Reshaping an antibody Fv against a Prunus DUF7086 protein

The starting design is an antibody Fv whose heavy chain sits against a mostly helical patch of a DUF7086 domain-containing protein from Prunus. All structures and binding effects here are predicted rather than measured.

Target: MLKQRKPEYIEAPFPWAAPKRATVHSLEYLHSNRIGTISGLVQCQKCDESYEISYDLRQKFTEIASYISEHKSSMHDRAPTVWMNPALPDCKHCDQRNCMKPVISKKRSINWLFLFLGQMLGCCQTSELKYFCKHTKNHRTGAKDRVLHLTYLGIYKQLAPHWTP

Starting design: VH: QVQLVQSGAEVKKPGSSVKVSCKASGGTRTFIFSSLSWVRQAPGQGLEWMGGIVIFLRITNYAQKFQGRVTITADESTSTAYMELSSLRSEDTAVYYCARRSLYTNEIVWGQGTTVTVSS VL: DIQMTQSPSSVSTSVGDRVTITCRASQDIGNGRAWYQQKPGKAPKLLIYDETTLASGVPSRFSGSGSGTDFTLTISTLQPEDFATYYCQQYKGVVRTFGGGTKVDIK

Predicted complex (target, then binder):
Amino acid sequence: MLKQRKPEYIEAPFPWAAPKRATVHSLEYLHSNRIGTISGLVQCQKCDESYEISYDLRQKFTEIASYISEHKSSMHDRAPTVWMNPALPDCKHCDQRNCMKPVISKKRSINWLFLFLGQMLGCCQTSELKYFCKHTKNHRTGAKDRVLHLTYLGIYKQLAPHWTP
Amino acid sequence: QVQLVQSGAEVKKPGSSVKVSCKASGGTRTFIFSSLSWVRQAPGQGLEWMGGIVIFLRITNYAQKFQGRVTITADESTSTAYMELSSLRSEDTAVYYCARRSLYTNEIVWGQGTTVTVSS
Amino acid sequence: DIQMTQSPSSVSTSVGDRVTITCRASQDIGNGRAWYQQKPGKAPKLLIYDETTLASGVPSRFSGSGSGTDFTLTISTLQPEDFATYYCQQYKGVVRTFGGGTKVDIK
């Protein structure tokens, strides 16, 4: 009996997401469609307040691209500490520092670009990162630091497929 | 199709500076997705990479030989890049090219070249 | 900066000949390498990038090969329009470098 394959196309969960699993639109597409601000939900781990925060696409991508350019050779295909243990935003309501965790939904609806720009992909579970790797043809098994590294570089490649740092 | 048009020929004295422009047309909305390089060629000599800019990132890199003498900038509002070379010497007499690589299509386009002559 | 040594500096040859041009990098440059063709008074034209990929519109008689630090451009059957100067380039590093060039002249 033949297995039914999953549909190739899905409803895009965000304007910056392609209608394909674990896929964000390129920087050129985002620019051409005037998408320069990327938002997502965060929740304070102390007071439970939730609100949307926004990132400037160009500023945040530039920070990550510069970091990768400087440090990629020293990573040895493993995520550095700053990716594994993300710095989180402060709560604007209760003034607790480093406490606003991203709200992470079902695997096919993960806000990949938001998590990437905020350098919060490390808040994902290993299974969620492995979902990204599976659907982007990165079939590496391994510990979280390896699949997190692949996820960062995978999203970078989707955004900027021909960029050399 | 993107085209690059460079500023006209210049004659300069030793010790002065020159600033060459490189204006993109036919693709100005995507100008910021450029890796733009400056390459020179002295008479009868080979190609020499001087430096480049990744415009979206505002990151410049220079060949060691030109570090401290060359400045590469871009004006996104006019889709124009600039290369300025200071403390000119007779050895700087060359044709100066800009070359753009699209960071999303990987296509490369060259400007027509700008002749800079340094003589006393 | 990565040094690029290109040889020969010139070759005299005939239409129909096979031409091989060699480049050596001072360190491993992976796939970050290209070949350019330049005719007098013209800007360079990209032939091959990422080691073996032909640029759009480049005839299949041009091919790239090699590994690590050593790589070649081959013109399998030289045509009249192929008399030009050829340059290798590396772009593995953020600082790009060109080889010294090879002038291919008619015999």

Numbering runs sequentially along each chain, not by an antibody scheme. VH Phe33 in CDR-H1 and VH Phe56 and Leu57 in CDR-H2 cover a surface that includes target Leu27, Phe61 and Trp163. Target Arg58 hydrogen-bonds to the CDR-H2 backbone and forms a salt bridge with framework VH Glu76. CDR-H3 meets target Glu28, His162 and Trp163. Each mutant is built on the best design so far, called the template.

Problem 1. Does the VH p.Leu103Lys + p.Tyr104Phe mutant hold the target more tightly?

Solution. Seemingly not; its predicted grip loosens, and the template stays. In CDR-H3, Phe104 adds contacts with target Leu27, Pro161 and Trp163, and Lys103 still meets that tryptophan. However, VH Val54 leaves it, and VH Arg101 loses its hydrogen bond to target His162. Charge may suit position 103 poorly, though neither swap is isolated.

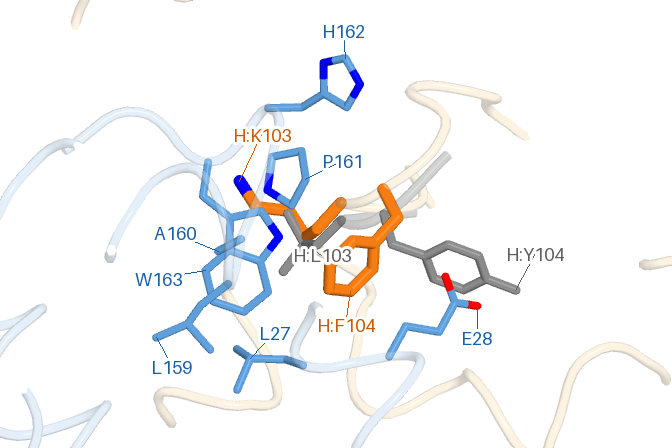
VH p.Leu103Lys + p.Tyr104Phe, with old side chains gray and new ones orange, beside target Leu27, Glu28 and Trp163 in blue. Dashes in these pictures mark polar contacts in a single prediction; the description keeps to bonds found in a majority of the models.

Problem 2. Would VH p.Arg29His make the binder better?

Solution. Probably not; predicted binding looks about the same, so the template stays. This CDR-H1 position seems peripheral: arginine only grazes target His31 and Ser32, and histidine only grazes target Glu28.

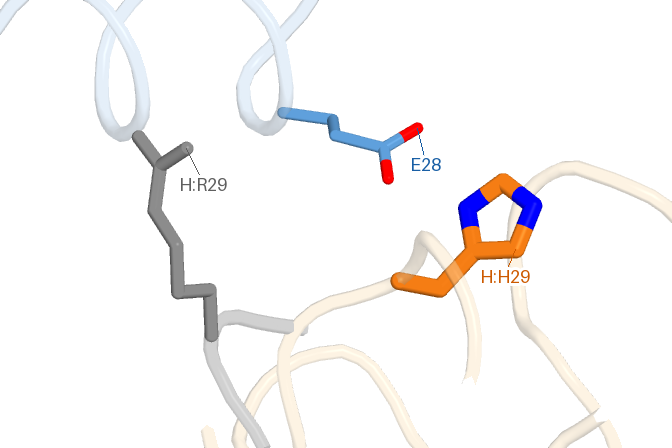
VH p.Arg29His near target Glu28, with the old binder overlaid on the new pose.

Problem 3. Would VH p.Phe33Lys + p.Phe56Gln + p.Ser102Asn + p.Tyr104Asn count as affinity maturation?

Solution. No, predicted affinity erodes badly, and the mutant is dropped. The binder adopts a different pose. Where both phenylalanines lay against target Leu27 and Trp163, their replacements hydrogen-bond to target Thr164, while VH Asn104 gives up target Glu28 and His162. Removing these aromatic rings together probably dismantles the hydrophobic core.

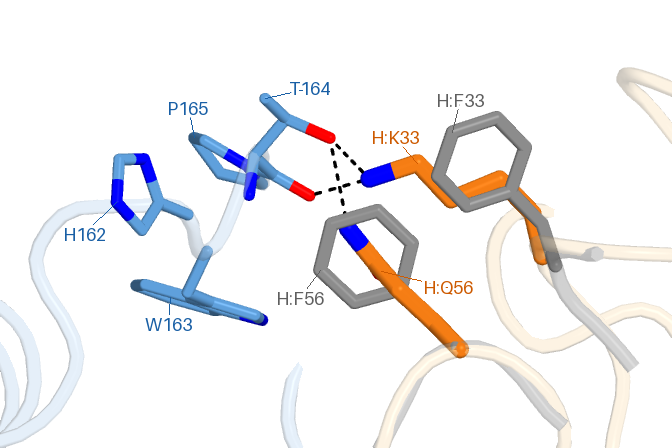
VH p.Phe33Lys + p.Phe56Gln near target Trp163 and Thr164, with the old binder overlaid on the new pose.

Problem 4. In the model, does VH p.Arg58Tyr + p.Asn106His + VL p.Val94Met + p.Arg96Leu tighten or loosen the complex?

Solution. It loosens the modelled complex, so the template stays. VH His106 rests on target His162 as asparagine did, and the other swapped positions make no lasting contact before or after. The harm may be indirect, since VH Thr30, Val54 and Arg101 lose their holds on target Glu28, Trp163 and His162, respectively.

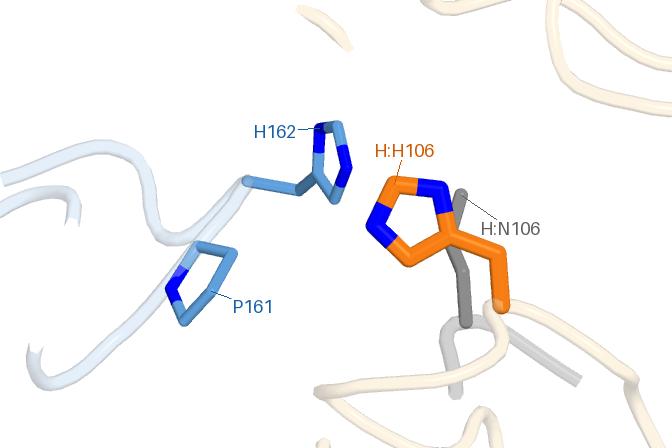
VH p.Asn106His beside target Pro161 and His162.

Problem 5. Should I expect VH p.Arg58Gly + p.Tyr104Glu to boost binding?

Solution. No, expect little change; the template stays. Glycine removes a positive charge near target Arg58. Glutamate preserves the backbone bond to target His162 and the contact with target Glu28, but brings negative charges together. Relieving one repulsion may offset creating another.

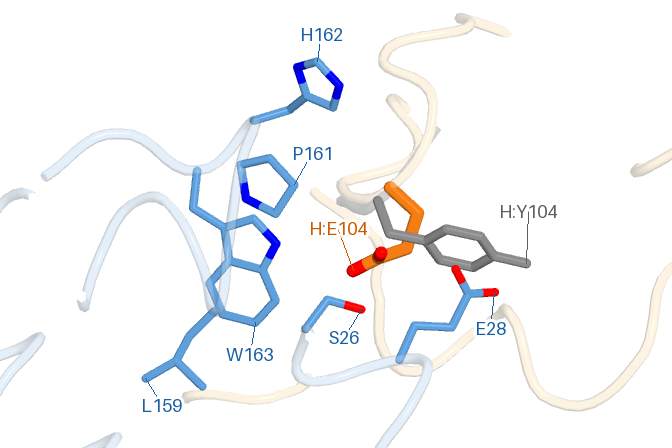
VH p.Tyr104Glu beside target Glu28 and His162.

Problem 6. Does the VH p.Phe56Tyr + p.Leu57Thr + p.Arg101Leu + p.Thr105Asp mutant hold on more tightly?

Solution. Seemingly yes; its predicted grip improves, and it becomes the template. VH Tyr56 stays against target Leu27, Arg58 and Phe61, while the smaller VH Thr57 retains target Phe61 and Thr62. VH Ile59 now reaches target Ala65 and Ser66. Around target His162, VH positions 101 and 104 lose hydrogen bonds, VH Leu103 gains one between backbones, and VH Asp105 remains marginal. The loops may settle more comfortably, but no single swap can take the credit.

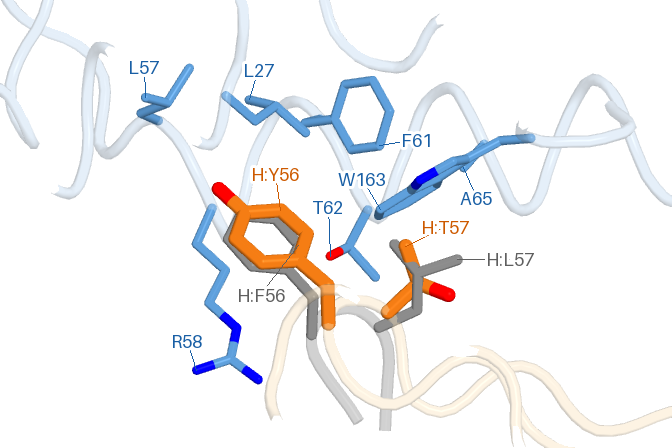
VH p.Phe56Tyr + p.Leu57Thr beside target Leu27, Arg58, Phe61 and Thr62.

Problem 7. Would VH p.Arg29Pro + p.Ile59Ser + p.Asn61Gly + VL p.Arg96Leu make the binder better?

Solution. Probably not; it looks roughly unchanged in the model and is not kept. Serine at VH 59 loses isoleucine's contacts with target Ala65 and Ser66, suggesting that these are dispensable. The other positions at most brush the target.

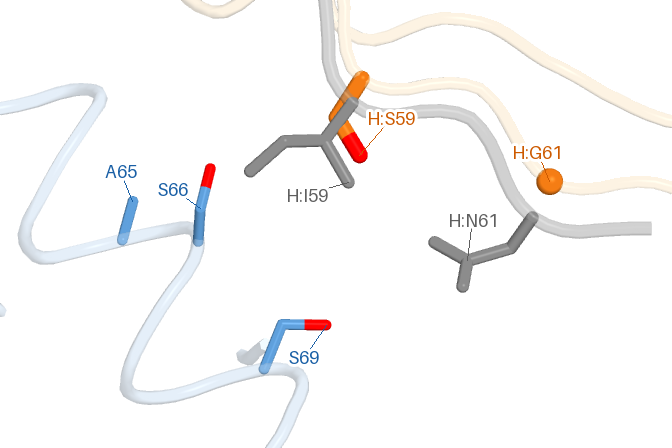
VH p.Ile59Ser + p.Asn61Gly near target Ala65, Ser66 and Ser69.

Problem 8. Would VH p.Phe33His + p.Tyr104Thr mature affinity?

Solution. No, predicted affinity falls sharply, and the template stays. VH His33 loses target His31. In the template, VH Tyr104 spans target Ser26, Glu28 and Leu159 through Pro161, hydrogen-bonding to the target backbone at Leu27 and Leu159. Threonine engages only target Glu28 and His162. It is probably too short to bridge these segments as fully, although histidine may share the blame.

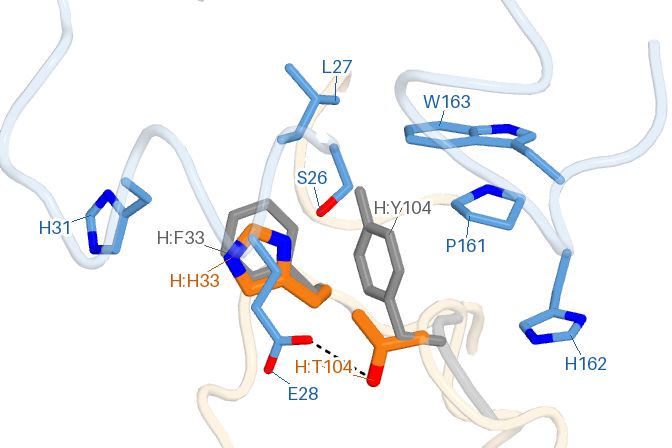
VH p.Phe33His + p.Tyr104Thr beside target Leu27, Glu28, His31 and His162.

Problem 9. In the model, does VH p.Ser102Tyr tighten or loosen the complex?

Solution. It tightens the modelled complex and joins the template. Serine at this CDR-H3 position has no stable partner, whereas tyrosine lies against target Glu28 and hydrogen-bonds to it. VH Phe33 and Tyr104 also gain contact with target Trp163. This lone swap earns the credit, plausibly because a long ring with a polar tip reaches what serine cannot.

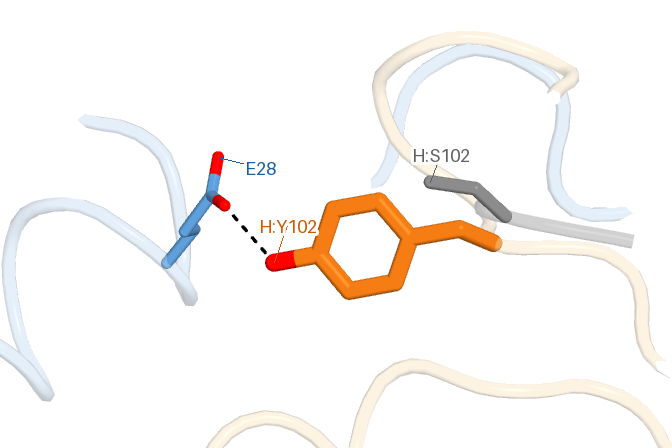
VH p.Ser102Tyr beside target Glu28.

Problem 10. Should I expect VH p.Ile59Lys + p.Tyr102Met + p.Leu103Tyr + p.Tyr104Leu to boost binding?

Solution. No, expect a steep decline; the template stays. VH Met102 loses target Glu28, and VH Lys59 loses target Ala65. VH Tyr103 still meets target Trp163, but VH Leu104 keeps only target Glu28, surrendering Leu159, Pro161 and Trp163. Replacing the neighbouring tyrosines is a likely cause.

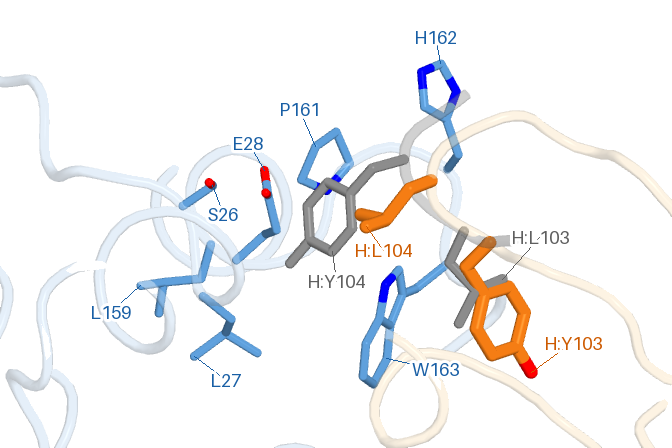
VH p.Leu103Tyr + p.Tyr104Leu beside target Glu28, Pro161 and Trp163.

Problem 11. Does the VH p.Tyr56Glu mutant hold the target more tightly?

Solution. Seemingly not; its predicted grip loosens greatly, and tyrosine stays. The ring nestles among target Leu27, Arg58, Phe61 and Trp163. With glutamate, the binder cannot be placed reliably, so its contacts are unknown. This largely hydrophobic site probably needs a ring more than a charge partner for its arginine.

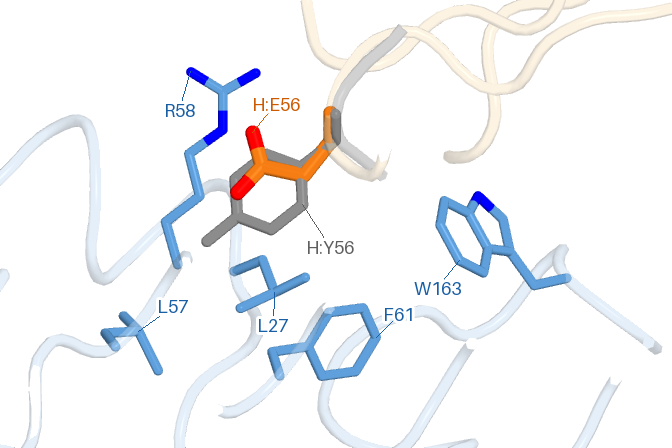
VH p.Tyr56Glu with target Leu27, Arg58, Phe61 and Trp163.

Problem 12. Would VH p.Ile32Leu + p.Tyr104Phe make the binder better?

Solution. Probably not; predicted binding looks similar, and the template stays. VH Leu32 meets target His31 as isoleucine did. VH Phe104 loses the hydrogen bond to target Leu159 but keeps target Glu28, Pro161 and Trp163 and adds Leu27. The ring seems to matter more here than its hydroxyl.

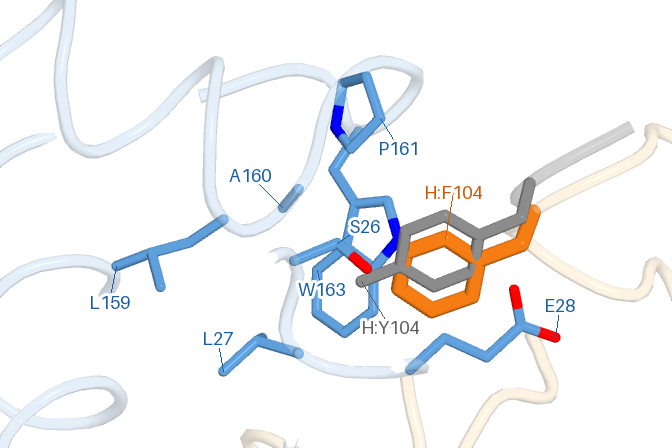
VH p.Tyr104Phe beside target Leu27, Glu28, Leu159 and Pro161.

Problem 13. Would VH p.Leu103Val + VL p.Val94Tyr count as affinity maturation?

Solution. Yes, predicted affinity rises, and both swaps join the template. VH Val103 keeps target Trp163, adds Ala160 and forms a backbone-to-backbone bond with His162. In CDR-L3, VL Tyr94 trades valine's contact with target Thr164 for Ser69 and Pro165. A smaller residue may let CDR-H3 sit closer while the larger one extends the light chain's reach, but their contributions cannot be separated.

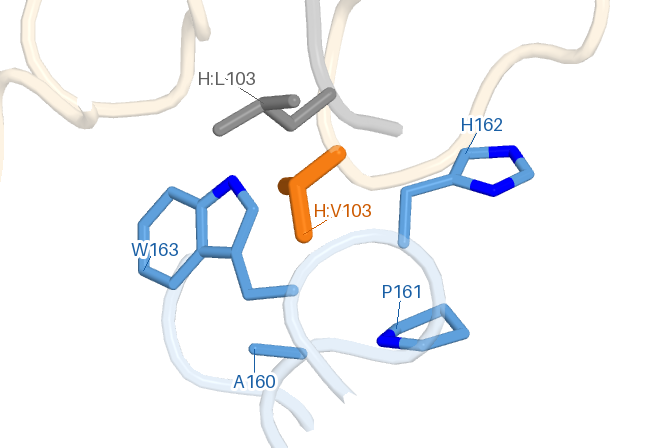
VH p.Leu103Val beside target Ala160, His162 and Trp163.

Problem 14. In the model, does VH p.Leu101Gln + p.Asn106Pro tighten or loosen the complex?

Solution. It loosens the modelled complex and is dropped. VH Gln101 only skims target His162, where leucine rested. Proline touches that histidine but lacks asparagine's hydrogen bond, and VH Asp105 loses its backbone bond there too. New VL contacts with target Thr164 and Pro165 apparently fail to compensate.

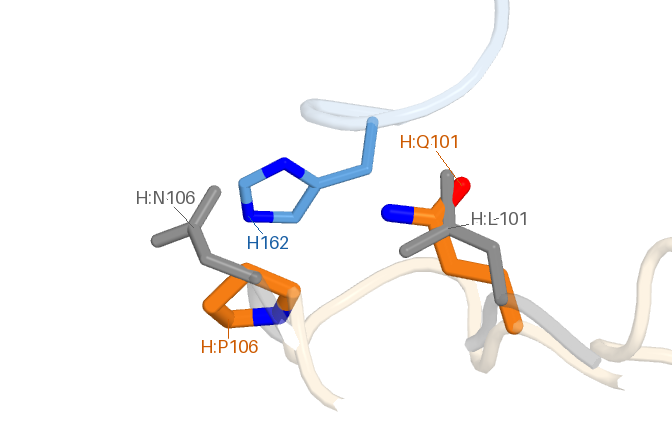
VH p.Leu101Gln + p.Asn106Pro beside target His162.

The best design is the mutant from Problem 13, predicted to bind far better than the start. It carries VH p.Phe56Tyr + p.Leu57Thr + p.Arg101Leu + p.Ser102Tyr + p.Leu103Val + p.Thr105Asp + VL p.Val94Tyr.

Final design: VH: QVQLVQSGAEVKKPGSSVKVSCKASGGTRTFIFSSLSWVRQAPGQGLEWMGGIVIYTRITNYAQKFQGRVTITADESTSTAYMELSSLRSEDTAVYYCARLYVYDNEIVWGQGTTVTVSS VL: DIQMTQSPSSVSTSVGDRVTITCRASQDIGNGRAWYQQKPGKAPKLLIYDETTLASGVPSRFSGSGSGTDFTLTISTLQPEDFATYYCQQYKGYVRTFGGGTKVDIK

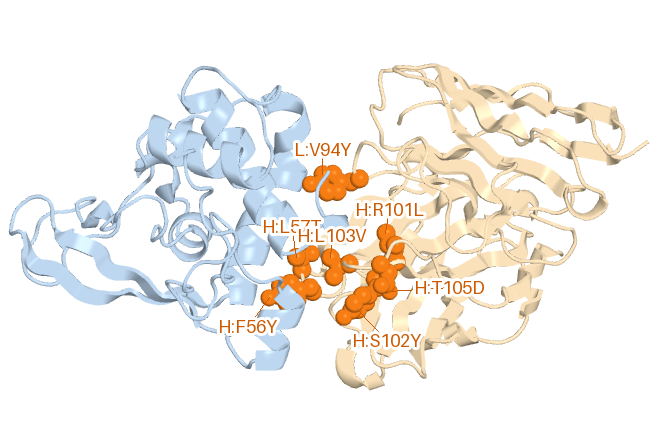
The final complex, with the target pale blue, the binder pale orange and side chains that differ from the start as orange spheres.

The predictions favor aromatic rings at the core: phenylalanine at VH 33 against target Leu27 and His31, and tyrosine or phenylalanine at VH 56 against target Leu27, Phe61 and Trp163. They favor tyrosine at VH 102 to engage target Glu28. A ring at VH 104 bridges target Glu28 and Pro161, although glutamate there is tolerated in the starting design alongside VH p.Arg58Gly.

Combined swaps also support a compact hydrophobic residue at VH 103, tyrosine at VL 94, and VH Leu101 and Asn106 around target His162. The predictions argue against glutamate at VH 56, against replacing several interface rings at once, and against disturbing the CDR-H3 contacts that surround target His162.